A tyrosine on a loop of the target, stage V sporulation protein G from Methanobrevibacter sp., stands out at this site: the starting nanobody surrounds it with side chains from its framework and all three binding loops (CDRs). The structures and outcomes described here are all computer predictions, and none has been measured in the laboratory.

Target sequence: MKKPEKKTESVVKSIEVTRAKQFDNGGVVFDVVINDVTIYGCRVIEYKGGDFVSFPSRKGSDDKYYNHVYVKLTDEDSKEIISQVEKKLEE

Starting nanobody: QVQLQESGGGLVQPGGSLRLSCAASGSIDSGYIMGWYRQAPGKQRELVAAILNEDQIKYADSVKGRFTISRDNAKNTVYLQMNSLKPEDTAVYYCTAFNILTYDEYWGQGTQVTVSS

Predicted structure:
């Protein structure tokens, strides 16, 4: 039996991508305001089967990655962020 | 560098269940998208499921509602719970790790899943 879905409601009230840049290697970095919190240095990770949103992180001395910030995104939240990033890149 | 070893494949009847495991040699964490791919005889390899974190998971349409990917970073292990298996799910299943910073991608050797009467 599958475990029931634990969340049905987004914690995200507002999303505004304020800047986006694509580098020569195809990497995409963006800044976003979520719920009045500005997060610099987010990334869109292009992946087969769909893109992911990655929040700023650092590599620790133990070679593990640690997020500086994390926001629980629904699929719809992620798609909205990515859509805004794409629009920002066209400006 | 990540090395991946799948286990849990086998022969199962239609409607049955299997749980695949993928052990990683080295820490897998928020810096990796973990995935399961499969390749049936005569077909191209296709994505089955991918997970960055518990809130960002992707599934192939053909397996939605039947398969669940999960990861346990403390155990350096990724799972694929496969329920309501169909003959069309017969394939070699591969575990993958994709480093989101370097774009390096690592693959396991694969485990056979056969769904047949």
């Amino acid at each position: 039996m599958k475990k029931p879905e634990k969340k049905t409601e987004s914690v995200v009230k507002s999303i505004e991508v304020t800047r986006a840049k694509q580098f020569d290697n195809g990497g995409v970095v963006f800044d976003v305001v979520i719920n009045d919190v500005t997060i610099y240095g987010c990334r869109v990770i292009e992946y087969k089967g769909g893109d992911f949103v990655s929040f700023p992180s650092r590599k620790g001395s133990d070679d593990k990655y640690y997020n500086h910030v994390y926001v629980k995104l629904t699929d719809e939240d992620s798609k909205e962020i990515i859509s805004q990033v794409e629009k920002k890149l066209e400006e | 560098q990540v090395q991946l070893q799948e286990s849990g494949g086998g022969l199962v009847q239609p409607g049955g269940s299997l749980r695949l495991s993928c052990a990683a040699s080295g820490s897998i964490d928020s810096g990796y998208i973990m995935g399961w791919y499969r390749q049936a005889p005569g077909k191209q390899r296709e994505l089955v499921a991918a997970i960055l974190n518990e809130d960002q998971i992707k599934y192939a349409d053909s397996v939605k509602g039947r398969f669940t990917i999960s990861r346990d970073n403390a155990k350096n292990t990724v799972y694929l719970q496969m329920n309501s298996l169909k003959p069309e799910d017969t394939a070699v299943y591969y575990c993958t790790a994709f480093n989101i910073l370097t774009y390096d991608e690592y693959w396991g050797q694969g485990t056979q899943v056969t769904v047949s009467s």

Residues are numbered sequentially along each chain, without an antibody numbering scheme. The tyrosine is the target's Tyr47, and nearby lie its Phe52, a strand bearing Lys64 and Tyr65, and a loop bearing Tyr70 and Lys72. Each round makes swaps in the template, the best nanobody so far, and is compared with it.

## Round 1: I33L and L101F

Ile33, in the nanobody's CDR1, rests against the target's Tyr47 and Phe52, while Leu101 in CDR3 lies against Arg43 and Tyr65. Together the swaps are predicted to boost binding, and this design becomes the template.

Both new residues keep the same partners. Elsewhere, the nanobody's Tyr37 reaches the target's Lys48, and its Glu54 forms a salt bridge with Lys72. A subtly better fit may be responsible, but neither swap can be credited alone.

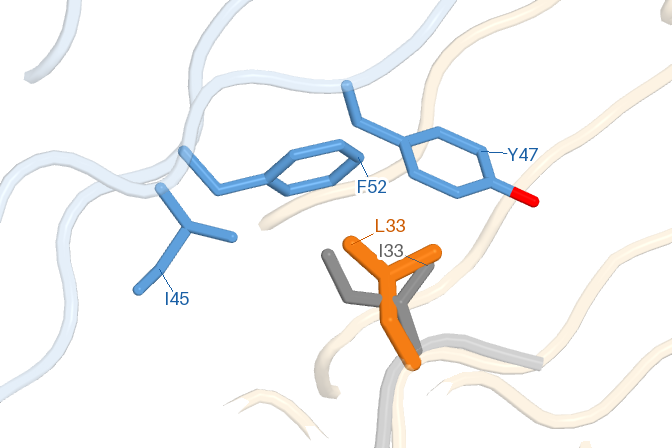
I33L beside the target's Ile45, Tyr47 and Phe52, with the old side chain gray, the new one orange and target residues blue. Dashes in these pictures mark polar contacts in a single prediction; the discussion ignores those that don't recur across predictions.

## Round 2: S30W and L33K

Ser30 in CDR1 hydrogen-bonds to the backbone of the target's Tyr65, and Leu33 sits against Tyr47 and Phe52. Predicted affinity is far lower, so the template stays.

The nanobody has no reliable placement, leaving no contacts to interpret. Plausibly, tryptophan is too bulky, or lysine's charge is unwelcome between aromatic rings.

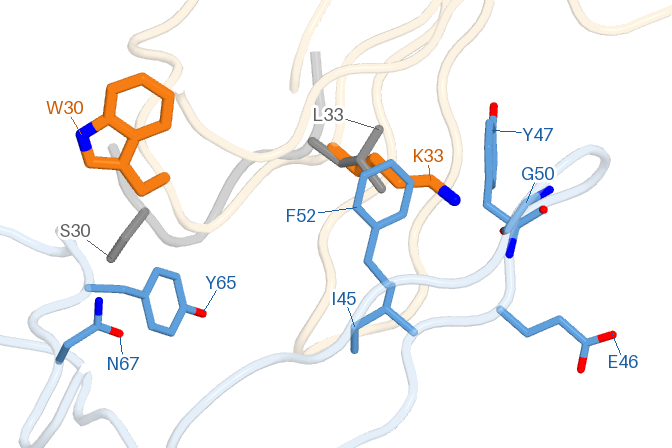
L33K and S30W, with target residues including Tyr47, Phe52, Tyr65 and Asn67.

## Round 3: D29E and N53T

Asp29 in CDR1 touches the target's Lys64 and Tyr65 and hydrogen-bonds to the Tyr65 backbone. Asn53 in CDR2 both touches and hydrogen-bonds to Tyr70. The pair is predicted to destabilize the complex greatly and is dropped.

Thr53 preserves the Tyr70 contacts, but Glu29 only grazes Tyr65, and the nanobody's Asp55 loses a salt bridge to Lys72. Glutamate keeps aspartate's charge, yet its extra carbon may carry it past the backbone partner.

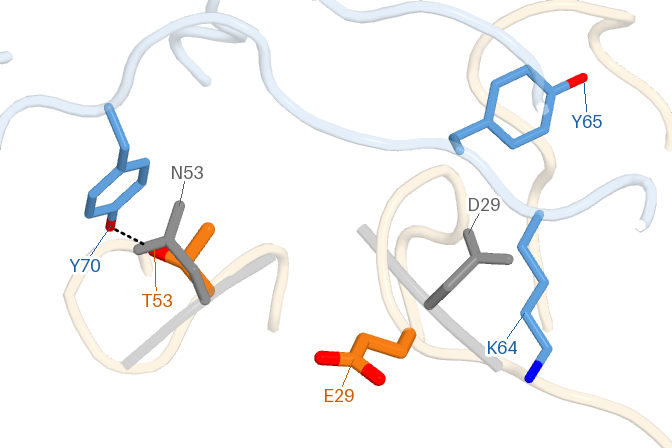
D29E and N53T near the target's Lys64, Tyr65 and Tyr70.

## Round 4: L52F and F98V

The nanobody's Leu52, in CDR2, meets the target's Phe52, and Phe98 in CDR3 leans on Tyr47. These swaps are predicted to diminish binding, and neither is kept.

The new ring at 52 also reaches the target's Ser54, and the nanobody's Tyr103 gains a hydrogen bond to Arg43. Val98, however, hardly reaches Tyr47. Uncovering that ring may cost more than the additions repay.

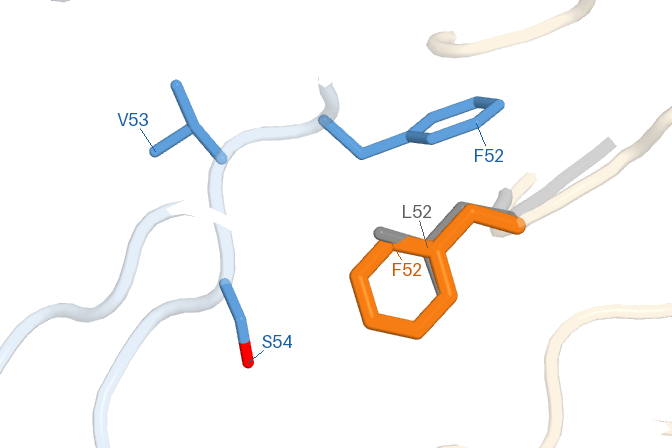
L52F beside the target's Phe52, Val53 and Ser54.

## Round 5: S27Y and D55T

Ser27 in CDR1 touches the target's Lys64. Asp55 in CDR2 hydrogen-bonds to Tyr70 and forms a salt bridge with Lys72. Predicted affinity is lower, and the template is unchanged.

Tyr27 extends to the target's Asp63, while Thr55 keeps the Tyr70 bond and adds one to the Leu73 backbone. Neutral threonine cannot form the salt bridge, though, which suggests that charge matters here more than added contact.

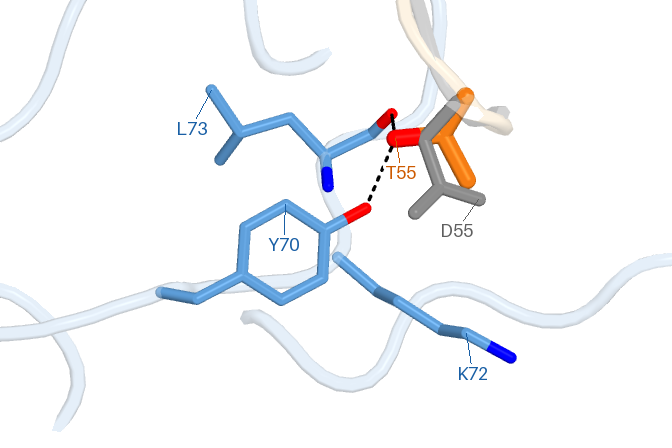
D55T with the target's Tyr70, Lys72 and Leu73.

## Round 6: L33I and Q56N

Leu33 contacts the target's Tyr47 and Phe52. Gln56 in CDR2 lies against Phe52 and Val53 and hydrogen-bonds to the Val53 backbone. The combination is predicted to destabilize the complex and is set aside.

Ile33 keeps the same neighbors, but Asn56 retains only Phe52, and the nanobody's Glu54 and Asp55 both lose their salt bridges to Lys72. The shorter amide probably cannot reach the strand, loosening CDR2.

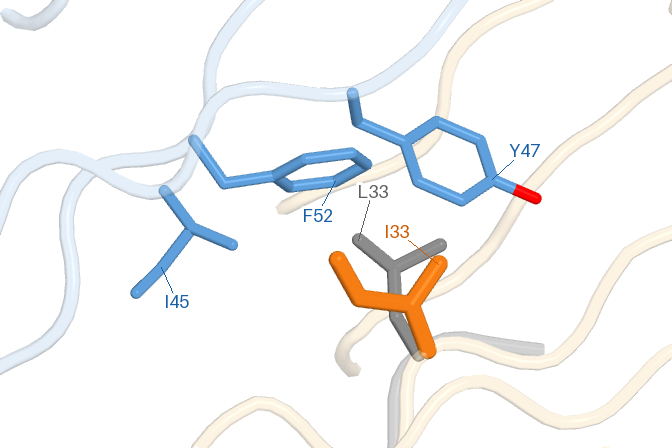
L33I next to the target's Ile45, Tyr47 and Phe52.

## Round 7: S30P and F101K

Ser30 bonds to the target's Tyr65 backbone, and Phe101 covers Arg43 and Tyr65. Predicted affinity is much lower with these swaps, so both are discarded.

Pro30 touches Tyr65 without a hydrogen bond. Lys101 leaves its old partners for the backbone of the target's Ser57, and the nanobody's Ile100 loses its backbone bond to Arg43. Lysine may be repelled by the arginine, and proline may distort CDR1.

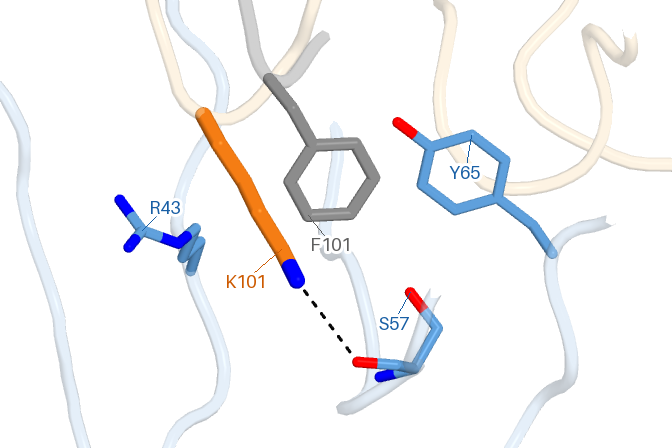
F101K among the target's Arg43, Ser57 and Tyr65.

## Round 8: L33M and A50M

Leu33 and Ala50, the latter in CDR2, both touch the target's Tyr47, with Leu33 also meeting Phe52. The two methionines are predicted to diminish binding sharply, and the template stands.

The nanobody adopts a different pose, with Met50 against the target's Phe23 and Asn25, and Met33 just brushing Phe23 and Val29. A likely reading is that the space around Tyr47 cannot hold both long side chains.

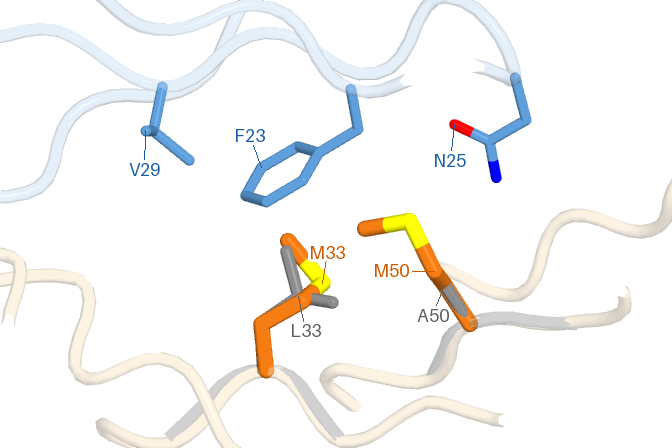
A50M and L33M near the target's Phe23, Asn25 and Val29, with the old nanobody laid onto the new pose.

## Round 9: S30M and L33T

Ser30 holds the target's Tyr65 backbone, while Leu33 supplies a nonpolar surface for Tyr47 and Phe52. A large destabilization of the complex is predicted, and the swaps go no further.

Met30 touches the target's Ser57 and Tyr65 without the hydrogen bond. Thr33 still meets both rings, but the nanobody's Tyr37 loses its bond to Tyr47 as Thr96 gains one, and the Glu54 salt bridge disappears. Smaller, more polar threonine may seat the rings less well.

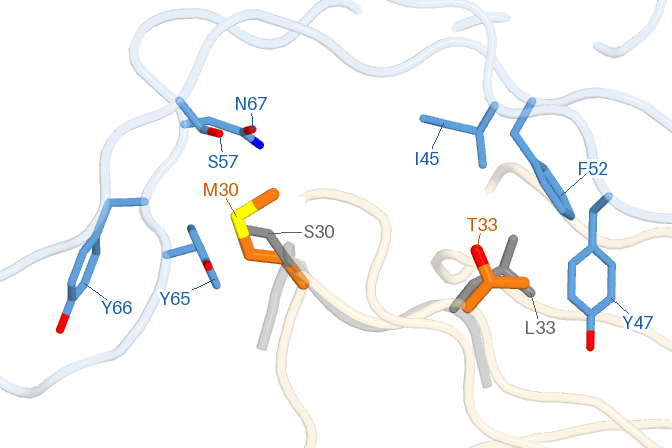
S30M and L33T, with target residues including Tyr47, Phe52, Ser57 and Tyr65.

## Round 10: D29S and L52G

Asp29 lies along the target's Lys64 and Tyr65, and the nanobody's Leu52 covers the target's Phe52. Predicted affinity ends up far lower, so the template is retained.

Ser29 keeps the bond to the Tyr65 backbone but gives up the other contacts, and Gly52 scarcely meets Phe52. Despite new contacts from the nanobody's Ser30 and Gln56, CDR2 loses its Lys72 salt bridges and the Asn53 bond to Tyr70. Removing leucine probably leaves a cavity and lets the loop shift.

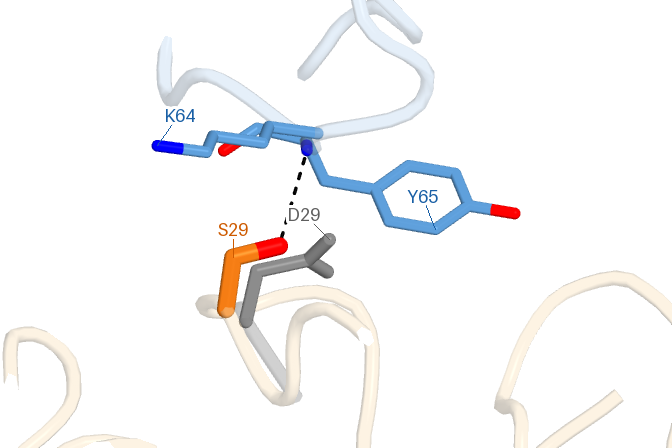
D29S beside the target's Lys64 and Tyr65.

## Round 11: D55E and F98R

Asp55 engages the target's Tyr70 and Lys72, and Phe98 lies against Tyr47. The swaps are predicted to diminish binding greatly and are not carried forward.

Glu55 keeps the salt bridge but loses the hydrogen bond to Tyr70, and the nanobody's Asn53 and Glu54 lose their holds on Tyr70 and Lys72, respectively. Arg98 abandons Tyr47 for the target's Glu46 backbone. Charge alone seems insufficient at 55, though the missing ring at 98 could explain much of the loss.

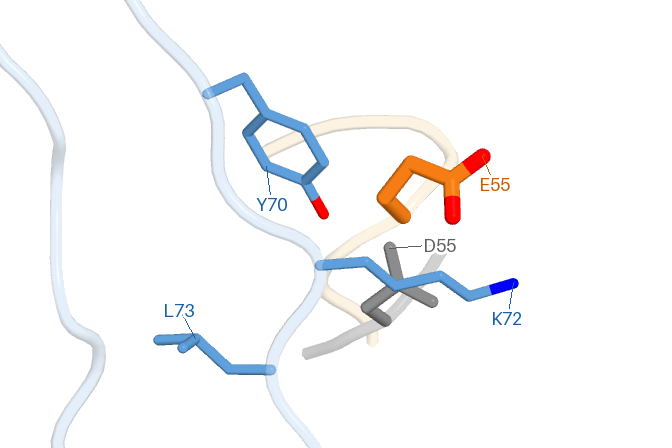
D55E with the target's Tyr70, Lys72 and Leu73.

## Round 12: S30V and G31R

Ser30 makes its bond to the target's Tyr65 backbone, while neighboring Gly31 only skims that residue. The pair is predicted to stabilize the complex, giving a new template.

Val30 spreads across the target's Tyr65, Tyr66 and Asn67, and Arg31 lies against Tyr65. The nanobody's Glu105 gains a bond to Tyr47, although Ile100 loses its bond to Arg43 and Phe101 leaves Tyr65. Better coverage of this strand may outweigh the lost bonds, with compact valine perhaps fitting where tryptophan, proline and methionine might not.

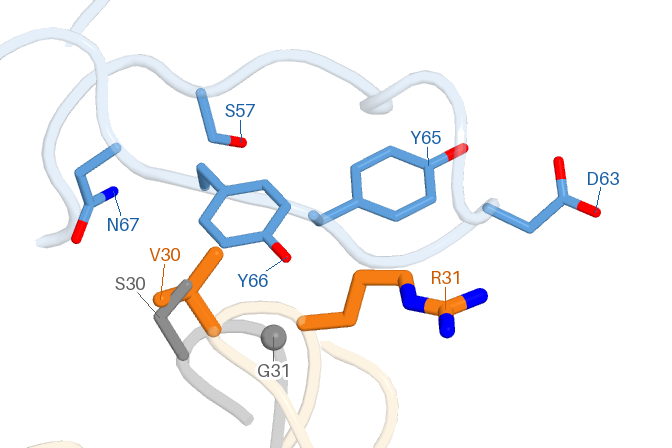
S30V and G31R, with target residues including Tyr65, Tyr66 and Asn67.

## Round 13: L33I and F98Y

Leu33 and Phe98 both flank the target's Tyr47, and Leu33 also touches Phe52. Predicted affinity is higher, and the template takes on both swaps.

Ile33 now reaches the target's Ile45 too, and Tyr98 keeps a ring against Tyr47. The nanobody's Ile100 backbone and Tyr103 hydrogen-bond to Arg43, while the Glu105 bond to Tyr47 goes. CDR3 may be better seated. Since L33I also appeared in round 6, its value may depend on context, or its partner swap may decide each result.

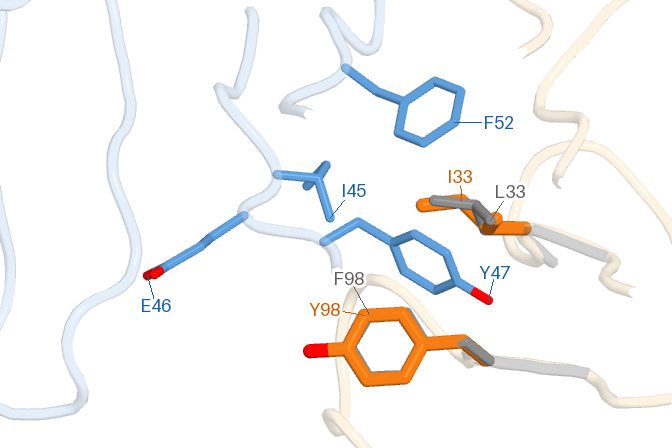
L33I and F98Y among the target's Ile45, Glu46, Tyr47 and Phe52.

## Round 14: S27G and R31E

Ser27 touches the target's Lys64, and Arg31 rests on Tyr65. This version is predicted to destabilize the complex, leaving the template as it is.

Gly27 makes only faint contact. Glu31 still meets Tyr65, but the nanobody's Asp29 loses its hold on that residue and Val30 loses Tyr66. A negative charge near Asp29 and the target's Asp63 may unsettle CDR1, as may glycine's flexibility.

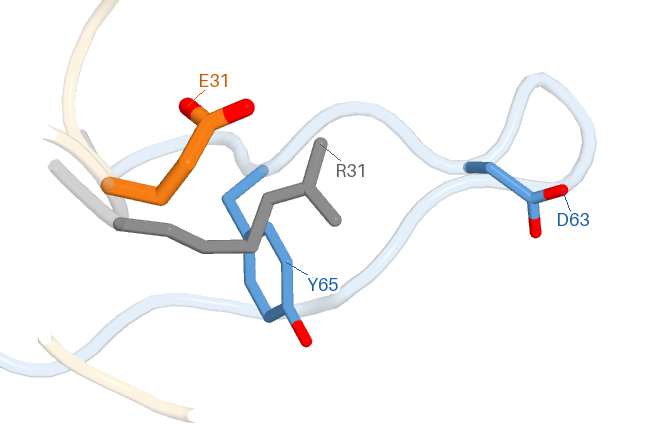
R31E near the target's Asp63 and Tyr65.

## Round 15: S27D and L52D

Ser27 sits by the target's Lys64, and the nanobody's Leu52 lies against the target's Phe52 and Ser54. With two aspartates, predicted affinity is far lower, and neither enters the template.

Asp27 gains a salt bridge to Lys64. Asp52 retains only Phe52, while the nanobody's Asn53 loses Tyr70 and Ile33 loses Ile45. Burying a charge against an aromatic ring probably costs more than an exposed salt bridge returns.

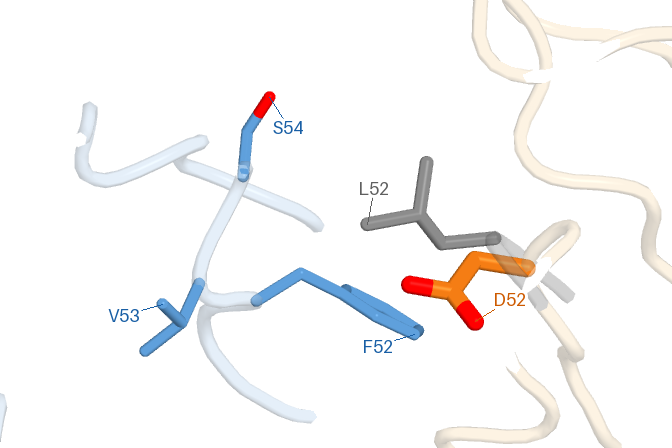
L52D beside the target's Phe52, Val53 and Ser54.

## Round 16: N53I and I57V

Asn53 hydrogen-bonds to the target's Tyr70, whereas Ile57, also in CDR2, has only marginal contact with Phe52. The swaps are predicted to diminish binding and are left behind.

Val57 remains peripheral. Ile53 touches Tyr70 but cannot hydrogen-bond through its side chain, and the Lys72 salt bridges disappear, along with the bond from the nanobody's Tyr103 to Arg43. Asparagine may help position the acidic residues that follow it.

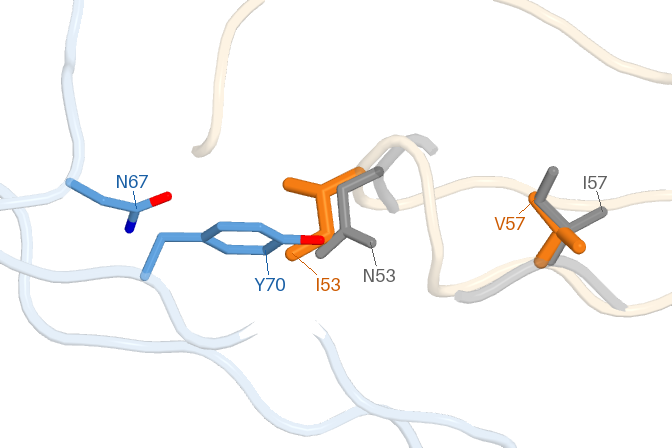
N53I with the target's Asn67 and Tyr70.

## Round 17: V30S and Y98L

Val30 spans the target's Tyr65, Tyr66 and Asn67, and Tyr98 lies against Tyr47. Predicted affinity is lower, so the template keeps valine and tyrosine.

Ser30 only brushes the strand, although the nanobody's Arg31 gains a bond to the Asp63 backbone. Leu98 still touches Tyr47 but offers no ring. Thinner packing at either position could account for the result.

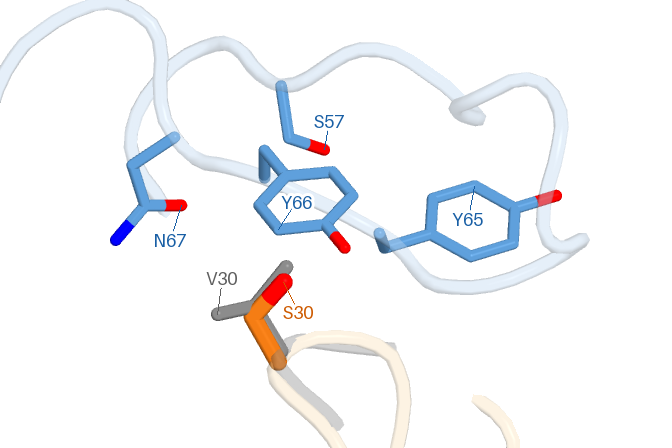
V30S near the target's Ser57, Tyr65, Tyr66 and Asn67.

## What the target wants

The best design overall is the template from round 13: QVQLQESGGGLVQPGGSLRLSCAASGSIDVRYIMGWYRQAPGKQRELVAAILNEDQIKYADSVKGRFTISRDNAKNTVYLQMNSLKPEDTAVYYCTAYNIFTYDEYWGQGTQVTVSS

It differs from the start by S30V, G31R, F98Y and L101F, with position 33 back at isoleucine. Its predicted affinity is far higher than the starting nanobody's, and its interface is modelled with confidence.

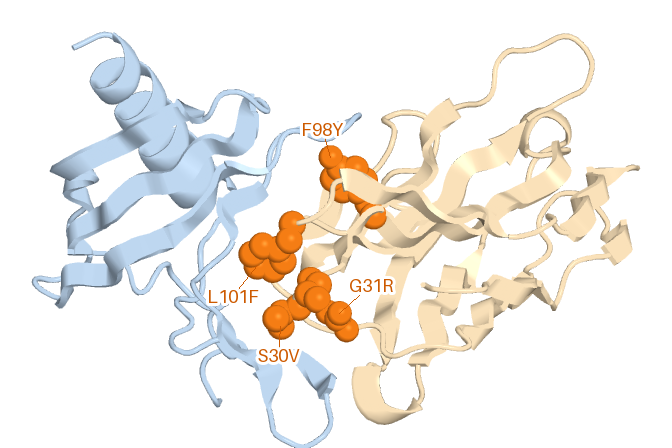
The final complex, with the target pale blue, the nanobody pale orange and side chains that differ from the start as orange spheres.

Because swaps always came in pairs, single-position preferences remain inferences. Around the target's Tyr47 and Phe52, the predictions favor a close-fitting, largely nonpolar surface: isoleucine or leucine at nanobody position 33, alanine at 50, leucine at 52 and an aromatic ring at 98, with framework Tyr37 supplying a hydrogen bond.

Along the target's Tyr65 strand, they favor aspartate at 29, compact valine at 30 and arginine at 31. Its Arg43 is best met by Phe101, with hydrogen bonds from the Ile100 backbone and Tyr103. In CDR2, the favored arrangement has Asn53 and Asp55 bonding to the target's Tyr70, Glu54 and Asp55 pairing with Lys72, and Gln56 reaching the Val53 backbone.

The predictions argue against charges at 33, 52, 98 or 101, bulk at 30 or 50, and shrinking the side chains that cover the target's rings. Even conservative changes of length at 29, 55 and 56 warrant caution, since these polar contacts appear to depend on exact reach.